Biochemist: The target is the phage head-tail adaptor from Rhodococcus rhodnii: MTSWFEREVEATLHRRVVGEQRDDRGRAVTSFVDERIRVWAYYLAEIAVDLGGHVGRVRFDGTIYPATSTGVRVRDEITVPQGRFRVEHITDWDNNPLWRPGLADAKLRKVDG

The starting design is a 63-residue minibinder: SDYMHELFAKLTPEQKEEMRELGREAQEENDEIESPEDKVAYAKAINELLEELLEIAAAEAAQ

The predicted pose of the binder on its target:
């Protein structure tokens, strides 16, 4: 079994917040504020995407389809029953002049540690 | 996408209304879809189709 698909589920969004404090190397300290969200679906499987240029193929661990109203952004994290994942790429399907389907496509990478 | 907005802006008024009618039809069908996986597949397929149709219409408007 190389994939997992779920629909109309609640997940935890770990919204990334950049603080005013700095660490010993001068970088802003970030933290997460948790909220419960509903997602249309999520799909866990190895995905290889050709991003072109110098990077080449990038591997992701799945896709999640949050409602666009949730405001999910790159570098936010999302917890589903199978684990915690960082959002690496987002396509906003509502960004068009003709209709509003109400969802985005967010590419995930599993968070270790 | 910003690209679809740019294409739409190039259309004649008649072409814009035709595309808006397609958008309304897509929205009506989308609102009746109950299966989340069908909703995802529909949104992806329809956005790809609408982008292609916008490209065709914009090319015609430029002639």
């Amino acid at each position: 079994m190389t994939s997992w698909f779920e629909r109309e589920v609640e997940a935890t969004l770990h919204r990334r917040v950049v603080g005013e404090q700095r660490d010993d190397r001068g970088r802003a300290v970030t933290s997460f504020v948790d909220e419960r969200i509903r997602v249309w679906a999520y799909y866990l499987a190895e995905i290889a995407v050709d991003l072109g240029g110098h990077v080449g193929r990038v591997r992701f661990d799945g896709t999640i389809y949050p409602a666009t109203s949730t405001g999910v952004r790159v570098r936010d994290e999302i917890t589903v029953p199978q684990g915690r994942f960082r959002v690496e790429h987002i396509t906003d399907w509502d960004n068009n002049p003709l209709w509003r389907p109400g969802l985005a496509d967010a590419k995930l990478r599993k968070v270790d540690g | 996408s910003d690209y679809m907005h740019e294409l739409f802006a190039k259309l004649t008024p008649e072409q814009k209304e035709e595309m808006r009618e397609l958008g309304r039809e897509a929205q009506e069908e989308n609102d009746e879809i109950e299966s989340p996986e069908d909703k995802v597949a529909y949104a992806k397929a329809i956005n790809e189709l609408l982008e292609e149709l916008l490209e065709i219409a914009a090319a015609e408007a430029a002639q």

How does it sit?

Structural biologist: Its three helices gather around the target's loop from Trp93 to Leu103, and the start of helix 3 reaches target Phe5, Glu8 and Trp40. All structures here, and all gains or losses in binding, are computed rather than measured. Mutations are always in the binder; the residues they touch are the target's.

Biochemist: The first trial is E37Y/L50F. Glu37 rests against Phe5, and Leu50 against Leu98 and Trp99. How does predicted affinity change?

Structural biologist: It rises, making this the parent sequence. Both new rings keep the same partners. Aromatic side chains may cover these hydrophobic patches better, though either mutation could be responsible.

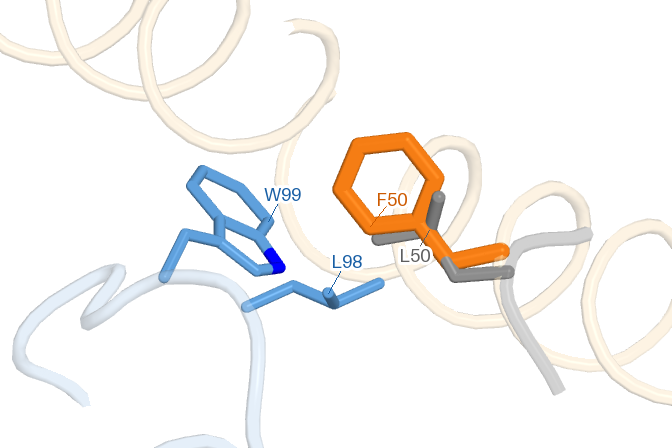
L50F beside target Leu98 and Trp99, with the old side chain gray, the new one orange and target residues blue. Here and below, any dashes link polar atoms that lie close in one sampled model; the text counts only contacts that most of the models share.

Biochemist: In S1I/K39I/I46V/N47E, Ser1 starts with a backbone hydrogen bond to Asn95, Lys39 touches Trp40, Ile46 touches Trp99, and Asn47 hydrogen-bonds to Trp99 and Trp93's backbone. What is the expected outcome?

Structural biologist: Probably much weaker binding, so the parent stays. No reliable pose emerges. A charge at 47, among tryptophans, is one suspect.

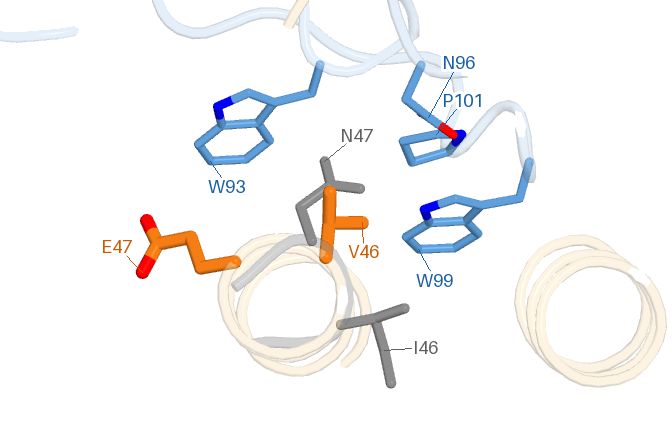
N47E and I46V overlaid on the earlier pose, near target Trp93 and Trp99.

Biochemist: Tell me what R24I/N47Q does to affinity. Arg24 grazes Leu98, and Asn47 has those hydrogen bonds.

Structural biologist: It lowers predicted affinity and is dropped. Gln47 keeps the bonds, Ile24 has no consistent partner, and binder Ala43 leaves Pro101. The longer amide may fit less comfortably, but the contacts explain little.

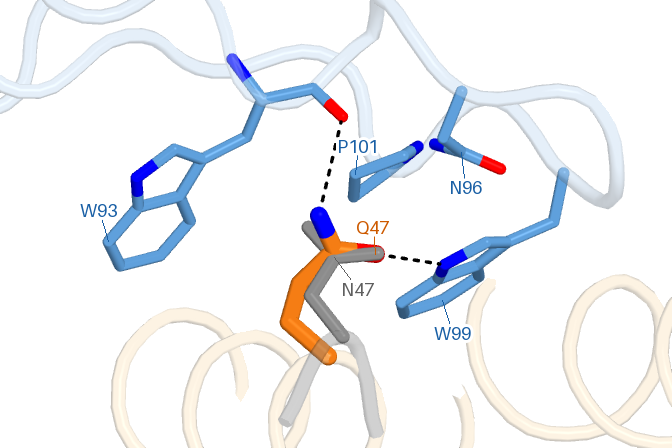
N47Q near target Trp93 and Trp99.

Biochemist: Keep or cut M4T/N30Y/P36E/F50I? Met4 touches Asn96, Asn30 meets Trp99 and Pro101's backbone, Pro36 lies against Arg7, Glu8 and Trp40, and Phe50 covers Leu98 and Trp99.

Structural biologist: Keep; predicted binding improves, giving a new parent sequence. Glu36 forms a salt bridge with Arg38, while binder Ser35 and the backbones of 36 and 37 hydrogen-bond to Glu8. Tyr30 adds packing against Pro101, Ile50 keeps its partners, and Thr4 makes only glancing contact. The polar network plausibly helps, and position 50 apparently needs no ring.

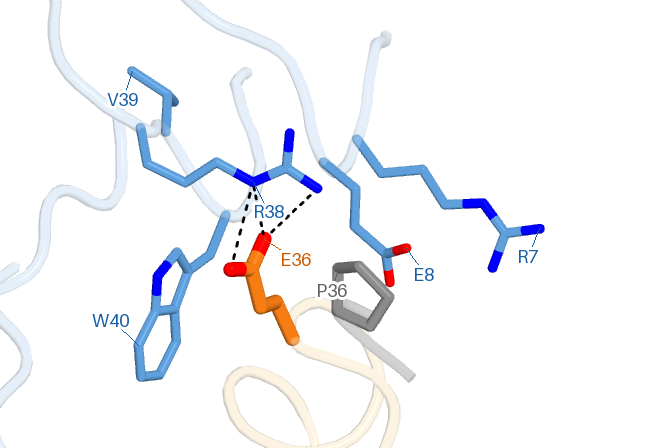
P36E near target Glu8, Arg38 and Trp40.

Biochemist: Is A26F/E36V harmful or helpful? Ala26 just brushes Trp99, and Glu36 holds that salt bridge.

Structural biologist: Harmful, by prediction, so it goes. Phe26 packs against Trp99, but Val36 cannot pair with Arg38, and the hydrogen bonds to Glu8 vanish. The added packing seems not to repay those losses.

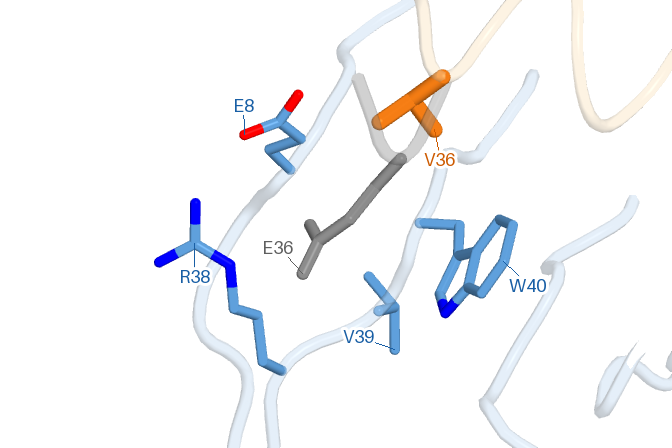
E36V near target Glu8, Arg38 and Trp40.

Biochemist: Does S1D/M19R/I50Y tend to improve or spoil binding? Ser1 bonds to Asn95, Met19 touches Leu98, and Ile50 touches Leu98 and Trp99.

Structural biologist: It is predicted to spoil it badly and is discarded. The complex has no dependable pose. A charge and a hydroxyl beside greasy Leu98 may be costly to bury.

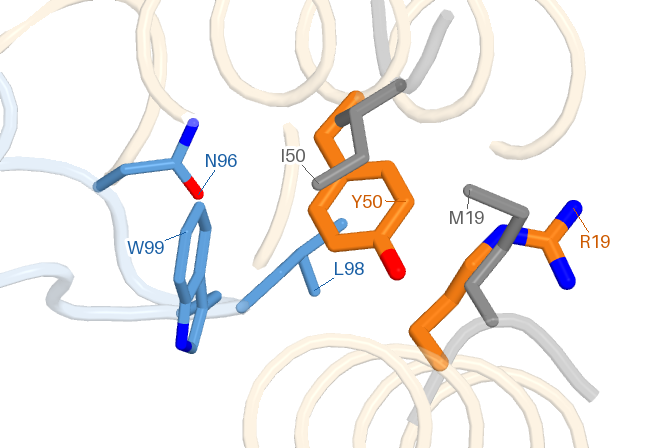
I50Y and M19R near target Leu98 and Trp99.

Biochemist: How does predicted affinity respond to D2N/M19F? Asp2 hydrogen-bonds to Asn95, and Met19 sits against Leu98.

Structural biologist: It holds about steady, and the parent stays. Phe19 still covers Leu98, Asn2 only skims Asn95, and binder Ile50 loses Trp99. Position 19 seems to tolerate another hydrophobic residue.

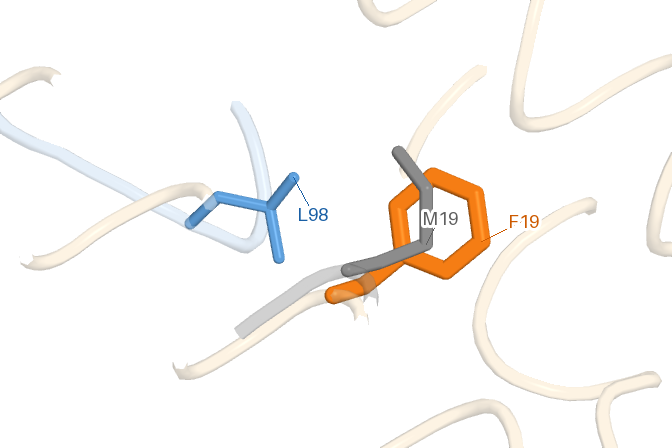
M19F beside target Leu98.

Biochemist: Next is H5R/Q27V/E36N/V40L. His5 hydrogen-bonds to Asn95 and Asn96's backbone, Gln27 to Arg100's backbone, Glu36 pairs with Arg38, and Val40 touches Trp40, Tyr65 and Leu103. What should I expect?

Structural biologist: Probably greatly diminished binding, so none carries forward. Arg5 keeps its bonds but brings positive charge near Arg100, Val27 loses the hydrogen bond, and Asn36 the salt bridge. Leu40 trades Trp40 for Trp93. Several of these could contribute.

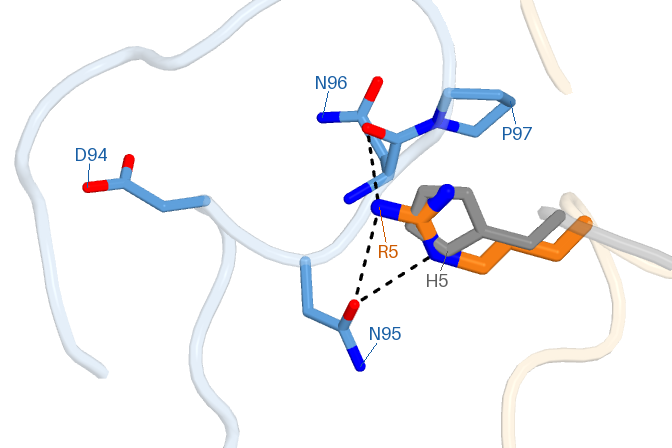
H5R near target Asn95, Asn96 and Pro97.

Biochemist: What does H5N/A41V do to affinity? Besides its bonds, His5 packs along Asn95 to Pro97; Ala41 has no regular partner.

Structural biologist: It raises predicted affinity and becomes the parent sequence. Asn5 keeps the Asn95 bond and touches Asn96, while Val41 stays off the target. A compact amide may suit this polar loop, but no added contact explains the gain.

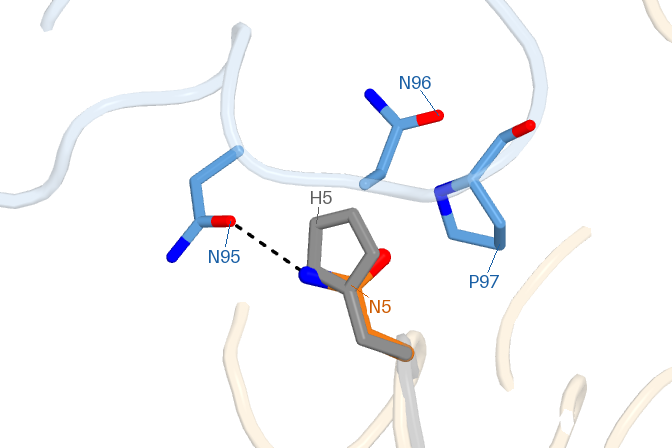
H5N near target Asn95, Asn96 and Pro97.

Biochemist: Your call on D2N/R20G/V40L? Asp2 bonds to Asn95, Arg20 grazes Leu98, and Val40 sits among Trp40, Tyr65 and Leu103.

Structural biologist: Keep; modelled binding improves, and this becomes the parent sequence. All three retain their partners, and binder Tyr30 now reaches Trp40. Leucine may fill the hydrophobic pocket better. Its earlier appearance in a losing variant shows how companions can obscure a mutation's effect.

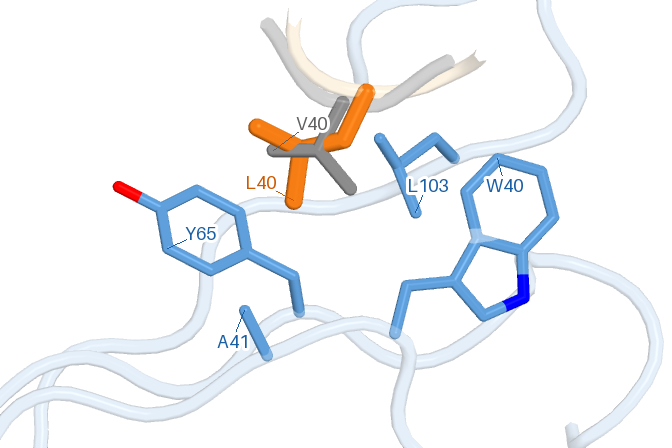
V40L among target Trp40, Tyr65 and Leu103.

Biochemist: Does N5L/Y37D/K39N help or harm? Asn5 bonds to Asn95, Tyr37 spreads over Phe5, Arg7, Glu8 and Ala41, and Lys39 touches Trp40.

Structural biologist: It harms predicted binding severely and is rejected. With no trustworthy pose, I can only infer: leucine lacks the hydrogen-bonding amide, and aspartate replaces a broad ring with negative charge near Glu8.

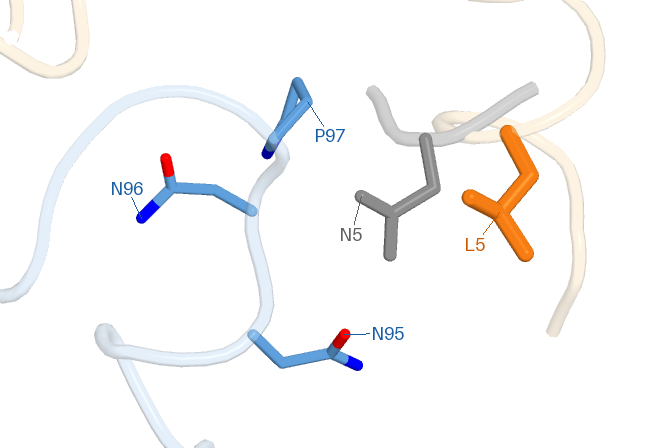
N5L overlaid on the earlier pose, near target Asn95 and Asn96.

Biochemist: Does L40E/K44G improve or spoil binding? Leu40 occupies its pocket, and Lys44 lies against Trp93.

Structural biologist: It is expected to spoil it greatly, so the parent stands. No convincing pose forms. Glutamate would put charge in a hydrophobic pocket, and glycine removes packing and may loosen the helix.

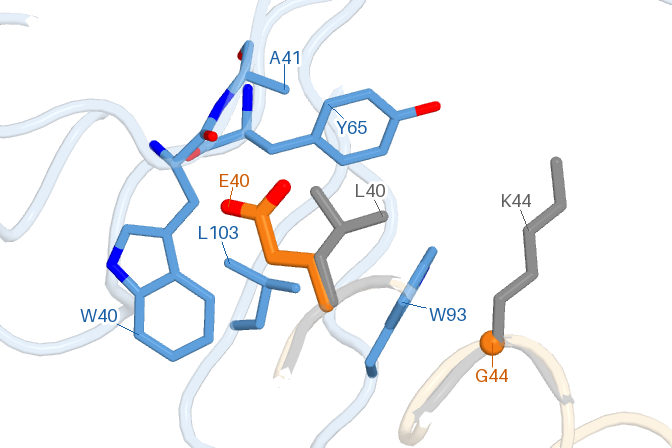
L40E and K44G overlaid on the earlier pose, near target Trp40, Tyr65, Trp93 and Leu103.

Biochemist: Y37E/L40V restores the starting residues where Tyr37 covers Phe5 and its neighbours and Leu40 reaches Leu103. What happens to predicted affinity?

Structural biologist: It falls sharply, and the pair is dropped. Glu37 touches only Phe5, Val40 misses Leu103, and binder Ser35 loses its Glu8 bond. New hydrogen bonds to Trp40 and Tyr65 don't compensate, suggesting that bulk matters at one or both positions.

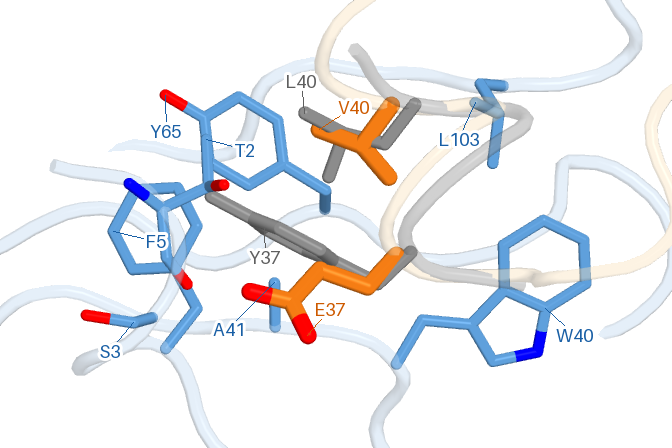
Y37E and L40V near target Phe5, Trp40, Tyr65 and Leu103.

Biochemist: What is the expected outcome of N5H/Y30W/E36N/N47M? Asn5 bonds to Asn95, Tyr30 touches Trp40, Trp99 and Pro101, Glu36 pairs with Arg38, and Asn47 bonds to Trp99.

Structural biologist: Probably far weaker binding; we keep the parent. His5 retains its Asn95 bond, and Trp30 and Met47 pack against the target. But the salt bridge goes, as do the hydrogen bonds from 30 and 47. Packing seems a poor substitute.

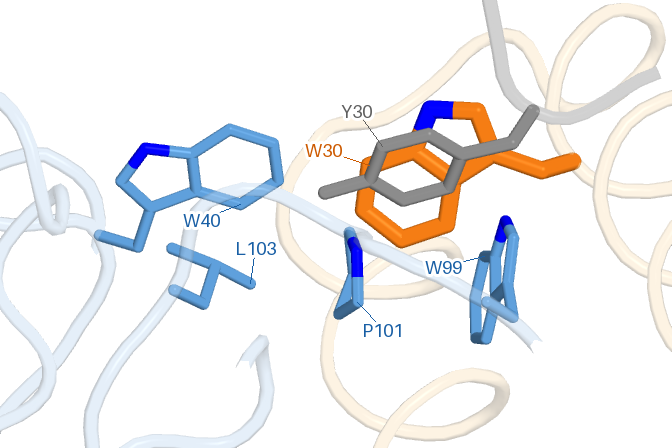
Y30W near target Trp40, Trp99 and Pro101.

Biochemist: Tell me what M19Q/G23D/E36R/K39E does. Met19 touches Leu98, Gly23 skims Leu98 and Trp99, Glu36 pairs with Arg38, and Lys39 touches Trp40.

Structural biologist: It lowers predicted affinity greatly and is discarded. The pose is unresolved, but Arg36 could repel Arg38, and polar groups at 19 and 23 would crowd a hydrophobic patch.

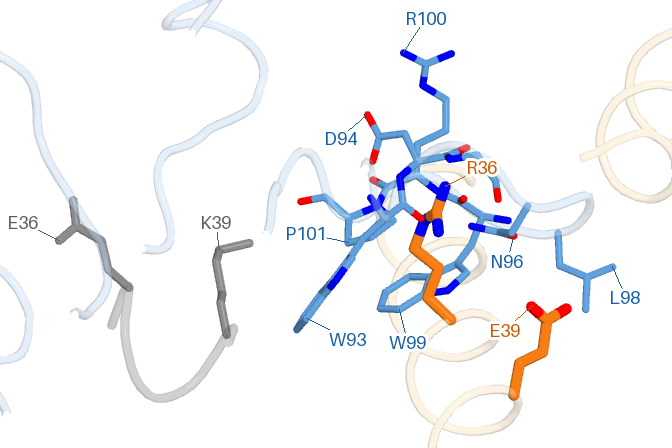
E36R and K39E overlaid on the earlier pose, with target Trp93, Leu98, Trp99 and Arg100.

Biochemist: Keep or cut F8Y/Y30M/K44W? Phe8 touches Pro97 and Leu98, Tyr30 packs and bonds to Pro101's backbone, and Lys44 touches Trp93.

Structural biologist: Cut; computed binding worsens. Tyr8 keeps its partners and Trp44 adds Tyr65, but binder Leu40 trades Trp40 for Trp93. Met30 packs without the hydrogen bond, which may be part of the cost.

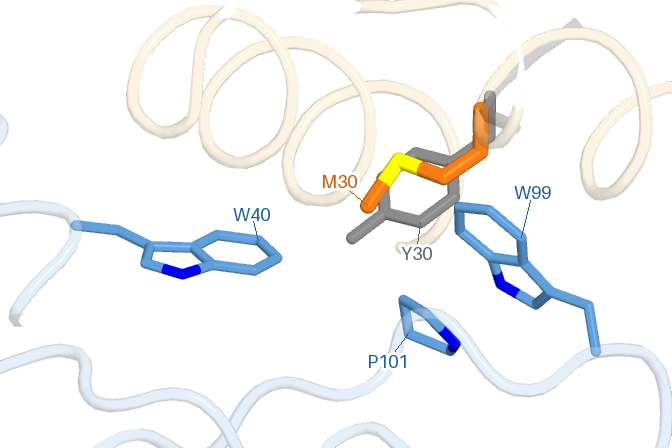
Y30M near target Trp40, Trp99 and Pro101.

Biochemist: Is N5S/N47D harmful or helpful? Those asparagines hydrogen-bond to Asn95 and Trp99, respectively.

Structural biologist: Harmful, according to the prediction, so the parent remains. Both bonds disappear: Ser5 only brushes Pro97, and Asp47 rests against Trp93. Serine is probably too short, and a carboxylate may sit poorly here.

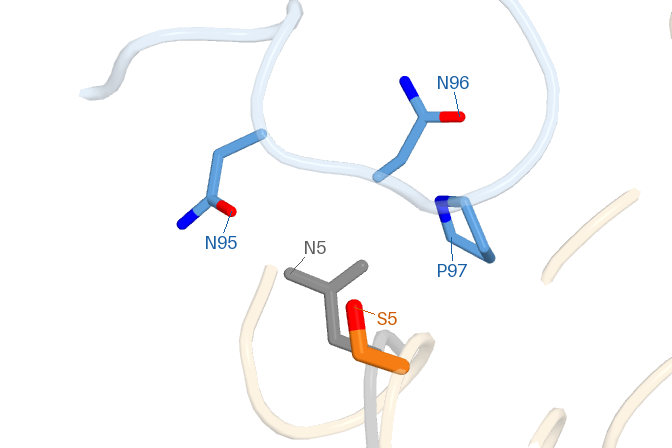
N5S near target Asn95, Asn96 and Pro97.

Biochemist: Does T4S/E36Y/A43G improve or spoil binding? Thr4 skims Asn95 to Pro97, Glu36 pairs with Arg38, and Ala43 nestles against Trp93 and Trp99.

Structural biologist: It is predicted to spoil it badly and is dropped. Tyr36 touches Glu8 and Trp40 without the salt bridge, Gly43 hardly reaches the tryptophans, and Ser4 only grazes Pro97. Lost charge pairing and a looser helix are plausible causes.

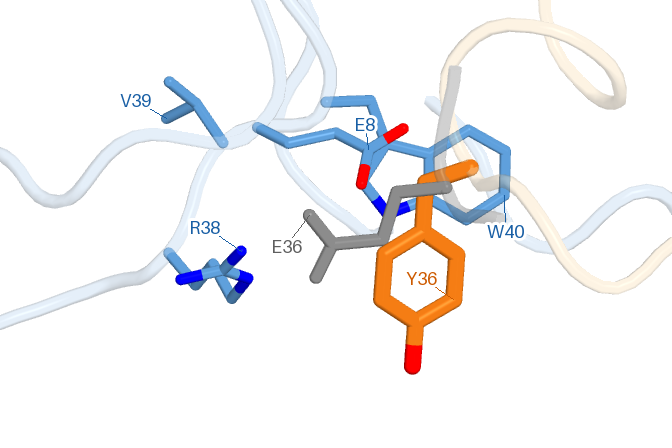
E36Y near target Glu8, Arg38 and Trp40.

Biochemist: Which design is best overall?

Structural biologist: The parent sequence from the D2N/R20G/V40L trial, with a confidently modelled interface and far better predicted binding than the start: SNYTNELFAKLTPEQKEEMGELGREAQEEYDEIESEYDKLVYAKAINELIEELLEIAAAEAAQ

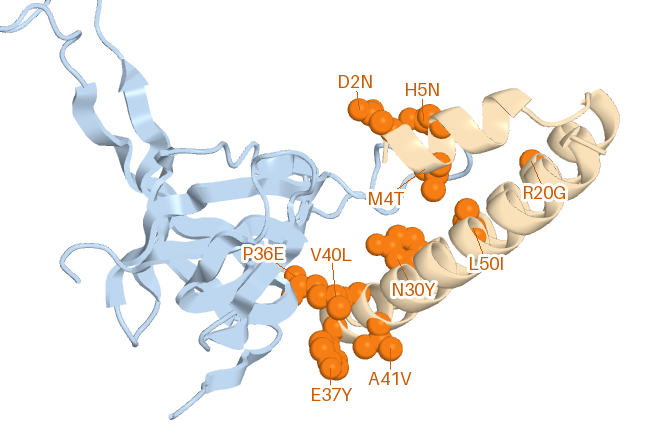
The final complex, with the target pale blue, the binder pale orange and side chains that differ from the start as orange spheres.

Biochemist: What does this target want from a binder?

Structural biologist: The predictions favor hydrophobic cover for target Leu98 and Trp99, from binder Phe8, Met19, Tyr42, Ala43, Ile46 and Ile50. They favor leucine at binder position 40, among target Trp40, Tyr65 and Leu103, and tyrosines at 30 and 37, reaching target Pro101 and Phe5.

Around that packing they favor well-placed polar groups: binder Glu36 facing target Arg38, Ser35 bonding to target Glu8, and amides at 5, 27 and 47 meeting target Asn95, Arg100's backbone and Trp99.

They disfavor charges against the hydrophobic patches, glycine at binder 43 or 44, and trading the salt bridge or hydrogen bonds for bulk. Because mutations always came in groups, each positional preference remains an inference.